# Side-chain changes in a nanobody against scallop cytoglobin-1

The starting design is a nanobody (VHH) modelled against a helical face of cytoglobin-1 from Pectinidae, which it meets mainly through CDR2 and CDR3. All structures and binding effects described here are computed, not measured.

Target sequence: MGNVPGHCLGRNRNRLSSYLTPAEKIILRTTLELIKDDLHDLGVIVFVRFFETEPKLKRLFPKIVRVNENNELELEMDGEMLRKHGHNVMHTLGGAIENMEESDFMNTVIIAIGSTHVRRKVKGKMLYHLWPSLDYGLRDVLQERYTREVAAAWKKLFYYTINQMRRGMKASKFGINKATDV

Starting design: EVQLVESGGGVVQPGGSLRLSCAASGFTIEDYNMYWYRQAAGIERELIASILAPDITYYVDSVKGRFTISRDNSENTMYLQMNSLRAEDTGLYYCARNRFPAEDISLSGVLKFGYWGQGTLVTVSS

Predicted structure:
């Protein structure tokens, strides 16, 4: 499938394929292939690290957290829900890389994922707090292959994805998507 | 048991209208992303419209402005209103559901369909 002439590169922040440079696309595709079999485990690493650095946010994930014998919130480390949530986060990022040339449908899905987060009382700004944990997890899995350029490309992808999710969170709050979202 | 049953297909002249129904059982449709696909003779199934939870819709360019996807949660039924029908809209129309609920699905998971209906035939001819 060829590119449509005139649908070009530049400052289109709502189309991942235009937002990324050719070099960033290669980096993301290449590194995804390196970690593809580890995405489930990477998701767990990311969320364990996240709750270590943001312990107050454990209360937002009642399906992942239990109360221990000292009346403290504790991660259910072997819990299916922790693994499922981490899996979904990593496979959304991976899916965005794999489908970056099909931006309209991809964006619609990411926006819908964002809309479901409104019911969970997740604030849009909280989503960005996950980046340091994702950065940590990527570095842990990729080791010496996790260069500054790789980190920058993944950060761009992450922020793009969060920004699309936030569009869904805003639209859901105001009901804007019901009549005109196409 | 999850079941999807399409109905409402038929023969209509160009410019006409039809309303397709997808009756769902075994699950609550408002919890899932739902899709309409169509298949013309000799061609692979193509996505034409989606209603993603909670109520985000998507249409491919060829049907945008002519087709409207909706659902009635009290009847557990999804609809496709097709207006200004053209000969190229002729085909077998399927509804589909993802394997997992919308709140538990990743972007990669939205591309993996778990359930399909049997299809309903739409013929647009003079």
């Amino acid at each position: 499938m060829g590119n449509v002439p005139g649908h070009c590169l530049g400052r289109n922040r709502n189309r991942l394929s235009s937002y990324l440079t050719p070099a960033e696309k290669i980096i993301l595709r290449t590194t995804l292939e390196l970690i593809k079999d580890d995405l489930h485990d990477l998701g767990v690493i990311v969320f364990v690290r996240f709750f270590e650095t943001e312990p107050k946010l454990k209360r937002l994930f009642p399906k992942i957290v239990r109360v221990n014998e000292n009346n403290e919130l504790e991660l259910e480390m072997d819990g299916e829900m922790l693994r499922k949530h981490g899996h979904n986060v990593m496979h959304t990022l991976g899916g965005a890389i794999e489908n970056m040339e099909e931006s309209d449908f991809m964006n619609t899905v990411i926006i819908a994922i964002g809309s479901t987060h409104v019911r969970r009382k997740v604030k849009g700004k909280m989503l960005y707090h996950l980046w340091p944990s994702l950065d940590y997890g990527l570095r842990d899995v990729l080791q010496e292959r996790y260069t500054r350029e790789v980190a920058a490309a993944w950060k761009k992808l992450f922020y793009y994805t969060i920004n699309q999710m936030r569009r869904g969170m805003k639209a859901s709050k105001f009901g804007i998507n019901k009549a005109t979202d196409v | 048991e999850v079941q999807l049953v399409e109905s409402g297909g038929g023969v209509v002249q160009p410019g006409g209208s039809l309303r397709l129904s997808c009756a769902a059982s075994g699950f609550t449709i408002e919890d899932y992303n739902m899709y309409w696909y169509r298949q013309a003779a000799g061609i692979e199934r193509e996505l034409i419209a989606s209603i993603l939870a909670p109520d985000i819709t998507y249409y491919v360019d060829s049907v945008k402005g002519r087709f409207t996807i909706s659902r009635d949660n009290s009847e557990n039924t999804m609809y496709l209103q097709m207006n200004s029908l053209r000969a190229e809209d002729t085909g077998l129309y399927y509804c589909a559901r993802n394997r997992f609920p919308a709140e538990d699905i990743s972007l990669s998971g939205v591309l993996k369909f778990g359930y399909w209906g049997q299809g309903t035939l739409v013929t647009v001819s003079s």

Residues are numbered sequentially along each chain, not by an antibody convention. In CDR3, binder Leu107 lies among target Thr92, Gly95, Ala96, Met106, Val109 and Ile110, while binder Glu103 and Asp104 form salt bridges with target Arg120 and Lys84, respectively. In CDR2, binder Leu52, Ile56 and Tyr58 cover the target helix from Asp104 to Ala112. Binder Leu47 and Leu111 rest against target Phe105.

## 1. Pro54Val

With Pro54Val in CDR2, predicted affinity falls. The proline sits against target Ser115, whereas the valine candidate cannot be placed reliably on the target. A β-branched residue may suit this turn poorly. The starting sequence remains the working design.

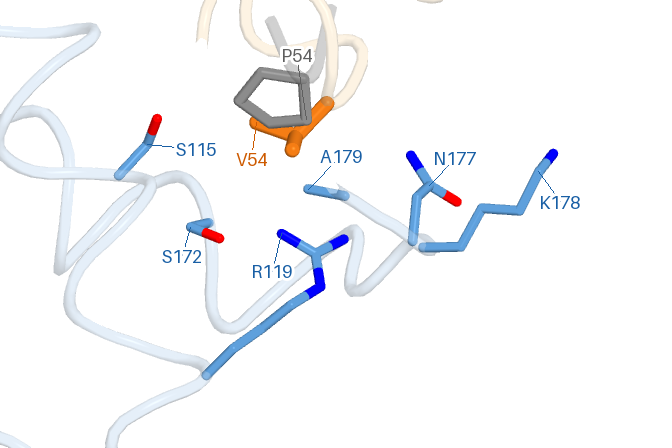
Pro54Val near target Ser115 and Arg119, with the old side chain in gray, the new one in orange and target residues in blue. Each close-up shows one of several predicted models, with close polar atoms joined by dashes; the discussion ignores those that don't recur across predictions.

## 2. Thr57Ile + Ser108Phe

The candidate carrying Thr57Ile + Ser108Phe is predicted to bind more weakly and is set aside. Binder Thr57 only grazes target Thr108 and Val182, but binder Ser108 lies against target His91 and hydrogen-bonds to its backbone. Phenylalanine lacks the hydroxyl and needs far more room, which could explain the loss. However, the new complex is uncertain, and neither change is tested alone.

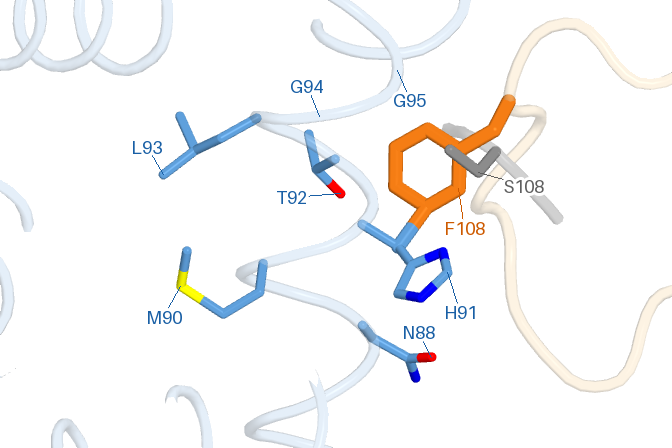
Ser108Phe beside target Asn88, His91 and Thr92.

## 3. Ser50Lys + Leu107Phe

Ser50Lys + Leu107Phe has a negative predicted effect and is not kept. Binder Leu107 occupies the largely nonpolar patch around target Ala96, Met106 and Ile110, with a backbone hydrogen bond to target Thr92. Binder Ser50 just reaches target Phe105. No dependable arrangement emerges for the candidate; a rigid ring may fit the leucine site badly, or lysine may crowd the target's aromatic side chain.

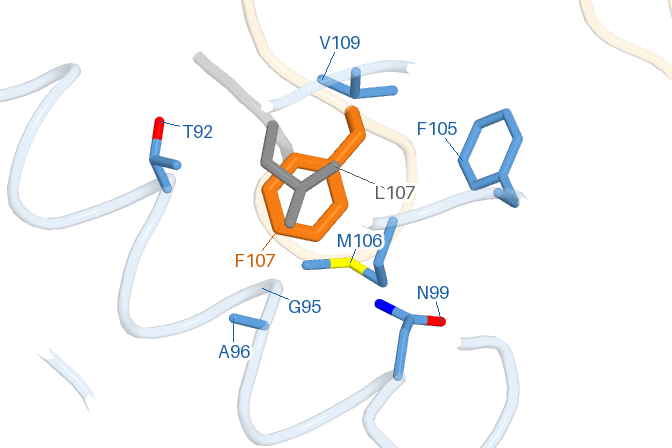
Leu107Phe among target Thr92, Gly95, Ala96, Met106 and Val109.

## 4. Ala102Asn + Ile105Thr

Predicted affinity falls with Ala102Asn + Ile105Thr, and the working design stands. Binder Ala102 has no persistent target contact, and binder Ile105 only brushes target Asn88 and Ile113. With the candidate's placement unresolved, these contacts do not explain the result. The more polar side chains might alter how CDR3 folds.

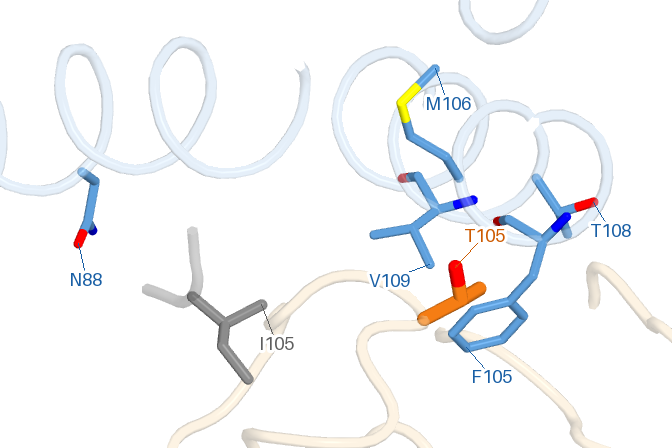
Ile105Thr laid onto the working design's pose, with target Asn88, Phe105 and Val109.

## 5. Val110Ala

With Val110Ala, predicted affinity rises. Both valine and alanine rest against target Val109, so the smaller side chain preserves the contact. Removing the branch may let CDR3 settle more comfortably against the helix. This candidate becomes the working design.

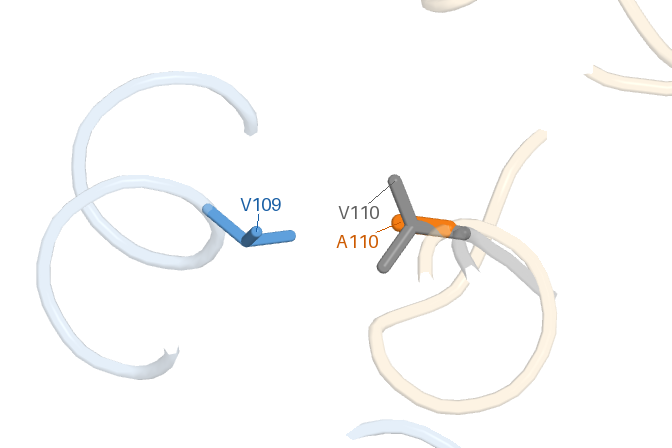
Val110Ala next to target Val109.

## 6. Ala102Gln + Ala110Ser

Ala102Gln + Ala110Ser has a strongly negative predicted effect, so both alanines stay. In the working design, binder Ala102 lightly touches target Thr116, and binder Ala110 meets target Val109. The candidate has no well-defined binding mode. A hydroxyl beside the target valine may be poorly accommodated, although the longer glutamine could equally be responsible.

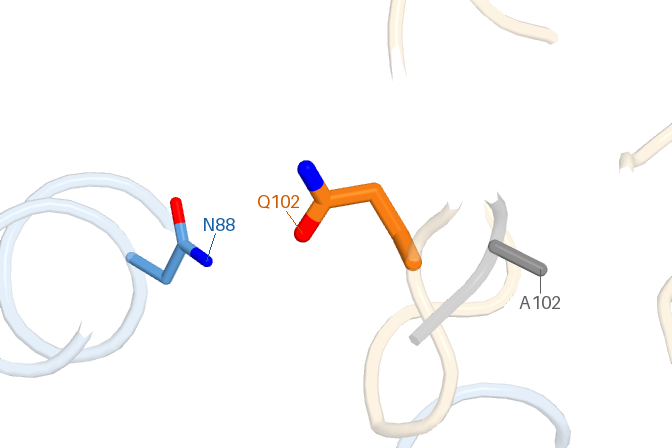
Ala102Gln superimposed on the working design's pose, with target Asn88.

## 7. Pro54Val

When Pro54Val is made in the design containing Ala110, predicted affinity falls sharply. Proline again lies against target Ser115, and the valine candidate again lacks a reliable position on the target. The same direction in both backgrounds suggests a local difficulty with valine in this turn, and the change is dropped.

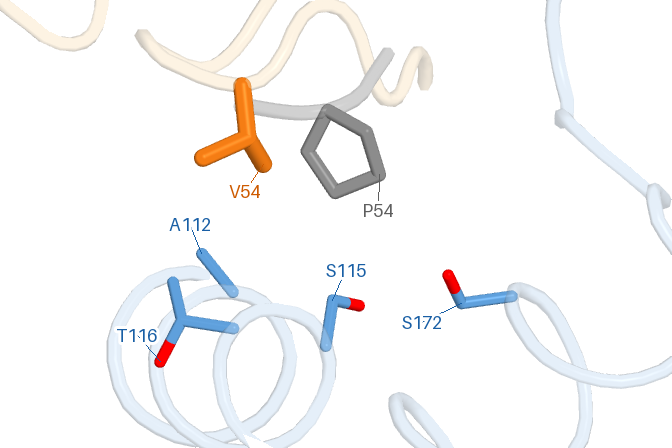
Pro54Val with target Ala112, Ser115 and Thr116.

## 8. Glu103Asp

The Glu103Asp candidate is predicted to bind much more weakly. Binder Glu103 forms a salt bridge with target Arg120. Aspartate keeps the charge but is one methylene shorter, so it may fail to reach the arginine, though the new complex is too uncertain to confirm this. Glutamate is retained.

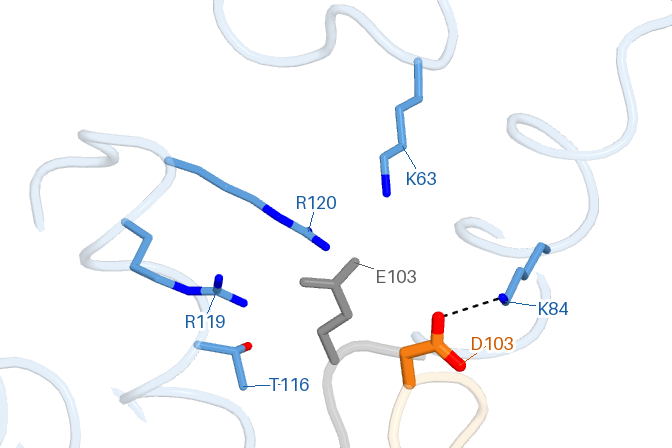
Glu103Asp with target Thr116, Arg119 and Arg120.

## 9. Ile56Leu + Ile105Met

With Ile56Leu + Ile105Met, predicted affinity falls steeply, and neither change is carried forward. Binder Ile56 fits against target Ile111 and Ala112, while binder Ile105 makes marginal contact with target Asn88 and Ile113. The replacements cannot be located with confidence. Both remain hydrophobic, which suggests that side-chain shape matters at one or both positions.

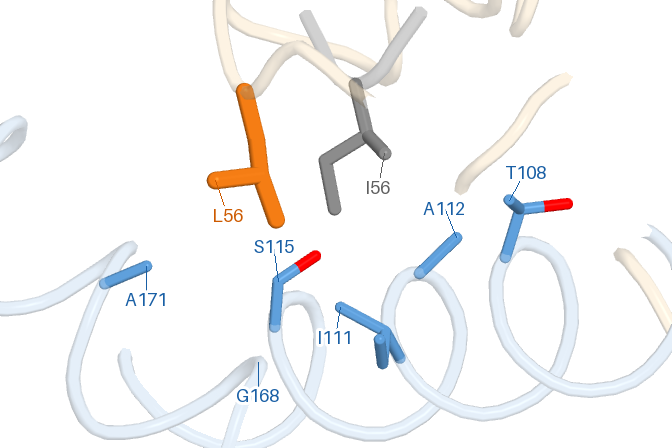
Ile56Leu beside target Thr108, Ile111 and Ala112.

## 10. Tyr58Arg + Ala110Asn

The predicted effect of Tyr58Arg + Ala110Asn is strongly negative, and the pair is rejected. Binder Tyr58 spreads across target Asp104, Phe105 and Thr108, and binder Ala110 adjoins target Val109. Arginine could in principle pair with the target aspartate, but no convincing complex results. Loss of the aromatic ring and a polar amide beside valine are both plausible causes.

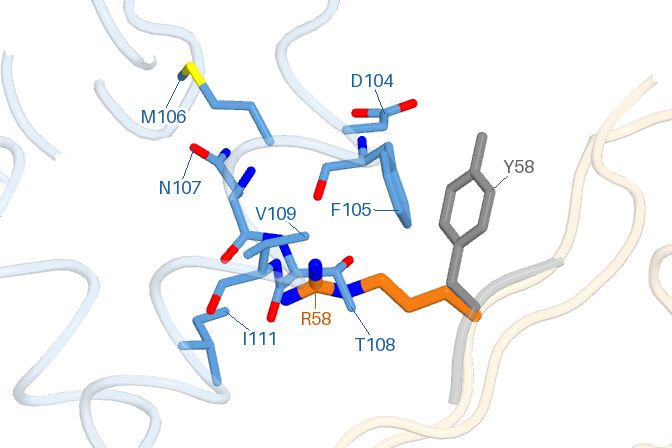
Tyr58Arg overlaid on the working design's pose, near target Asp104, Phe105 and Thr108.

## 11. Leu111Tyr

With Leu111Tyr, the nanobody is predicted to bind far more weakly. Binder Leu111 makes a nonpolar contact with target Phe105. Although tyrosine offers an aromatic partner, the candidate finds no trustworthy placement, perhaps because the ring and hydroxyl need more space than the site allows. Leucine stays.

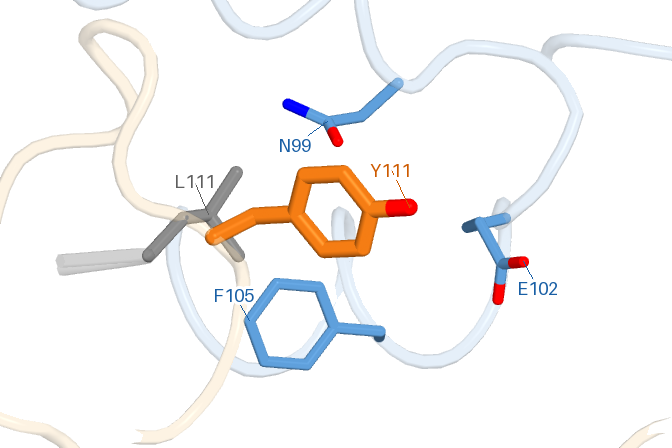
Leu111Tyr near target Asn99, Glu102 and Phe105.

## 12. Gly109Gln

Gly109Gln has a positive predicted effect and joins Ala110 in the working design. Glycine makes no lasting target contact, whereas glutamine just reaches target His87 and Asn88. Elsewhere, binder Asp104 gains a salt bridge with target Lys63, and binder Ala110 loses its packing against target Val109. The benefit may therefore come from a shift in CDR3 as much as from the glutamine's light contacts.

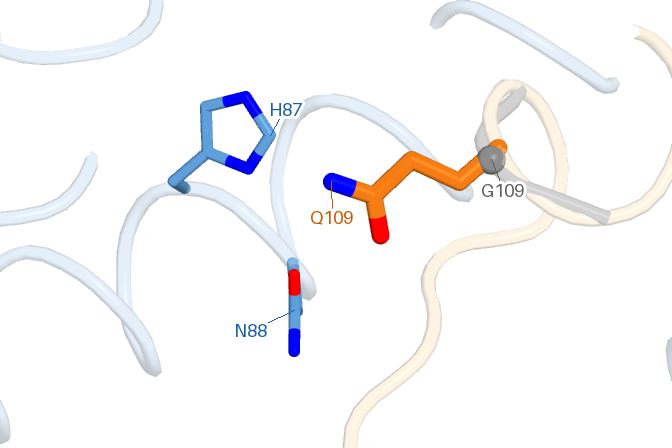
Gly109Gln beside target His87 and Asn88.

## 13. Tyr35Phe + Pro54Gly

The Tyr35Phe + Pro54Gly candidate is predicted to bind more tightly and becomes the working design. Binder residue 35, in CDR1, lies against target Phe105 with or without its hydroxyl, and binder residue 54 skims target Ser115 both before and after. The new contact is between neighbouring binder Ala53 and target Ala112. Glycine may let the turn approach the helix, and phenylalanine may better suit its nonpolar partner, but their contributions cannot be separated.

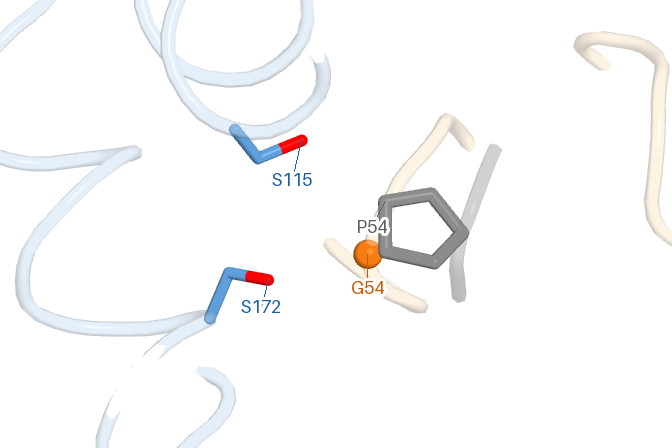
Pro54Gly with target Ser115 and Ser172.

## 14. Ser50Gly + Leu111Asp

Predicted affinity falls a long way with Ser50Gly + Leu111Asp, which is discarded. In the working design, binder Leu111 rests against target Asn99 and Phe105, and binder Ser50 grazes the same phenylalanine. Neither replacement holds a steady target contact. Losing the nonpolar cover on target Phe105 probably outweighs the salt bridge that binder Asp104 gains with target Lys84.

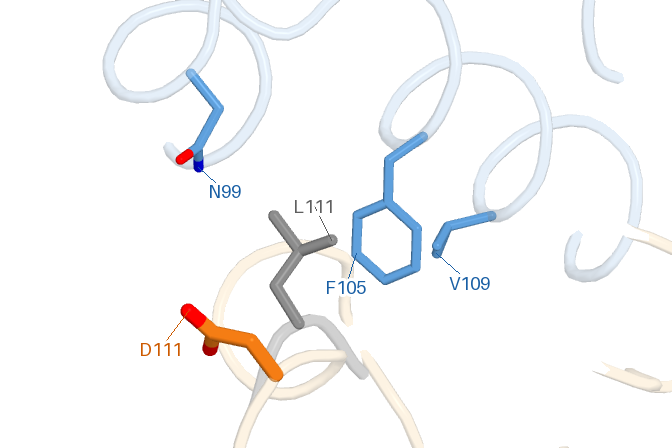
Leu111Asp with target Asn99, Phe105 and Val109.

## 15. Thr57Arg

Thr57Arg leaves predicted affinity essentially unchanged. Threonine and arginine each make only glancing contact with target Thr108, consistent with a peripheral position where added length and charge contribute little. The working design keeps threonine.

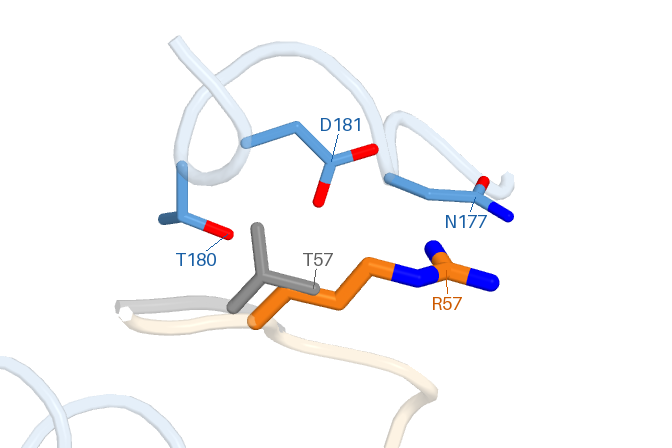
Thr57Arg with target Asn177, Thr180 and Asp181.

## The final design and what the target favors

The best design is candidate 13, which carries Tyr35Phe + Pro54Gly + Gly109Gln + Val110Ala. It is predicted to bind much more tightly than the starting design, and its interface is modelled with confidence.

Final design: EVQLVESGGGVVQPGGSLRLSCAASGFTIEDYNMFWYRQAAGIERELIASILAGDITYYVDSVKGRFTISRDNSENTMYLQMNSLRAEDTGLYYCARNRFPAEDISLSQALKFGYWGQGTLVTVSS

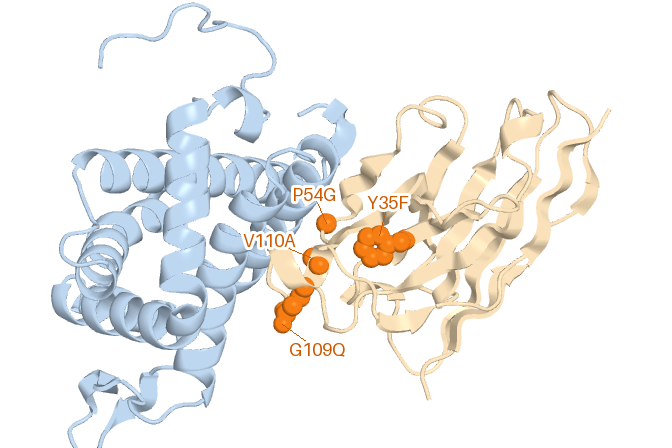
The whole final complex, with the target in pale blue, the binder in pale orange and side chains that differ from the start as orange spheres.

The predictions favor a closely fitted nonpolar surface against the target helices. Binder Leu107 fills the site around target Ala96 and Met106, and binder Leu52, Ala53 and Ile56 follow the target helix around Ala112. Binder Phe35, Leu47, Tyr58 and Leu111 surround target Phe105. Among the polar contacts, binder Ser108 hydrogen-bonds to the backbone of target His91. Binder position 103 favors the longer glutamate, whose salt-bridge partner in the final model is target Arg119 instead of Arg120.

Within the binder loops, the predictions favor alanine at 110, glutamine at 109 and glycine at 54, the last tested only alongside Phe35. They argue directly against valine at 54, aspartate at 103 and tyrosine at 111. Paired changes suggest, less firmly, avoiding aromatic bulk at 107 and 108, polar side chains at 110, charge at 58 and 111, and replacement of the isoleucines at 56 and 105.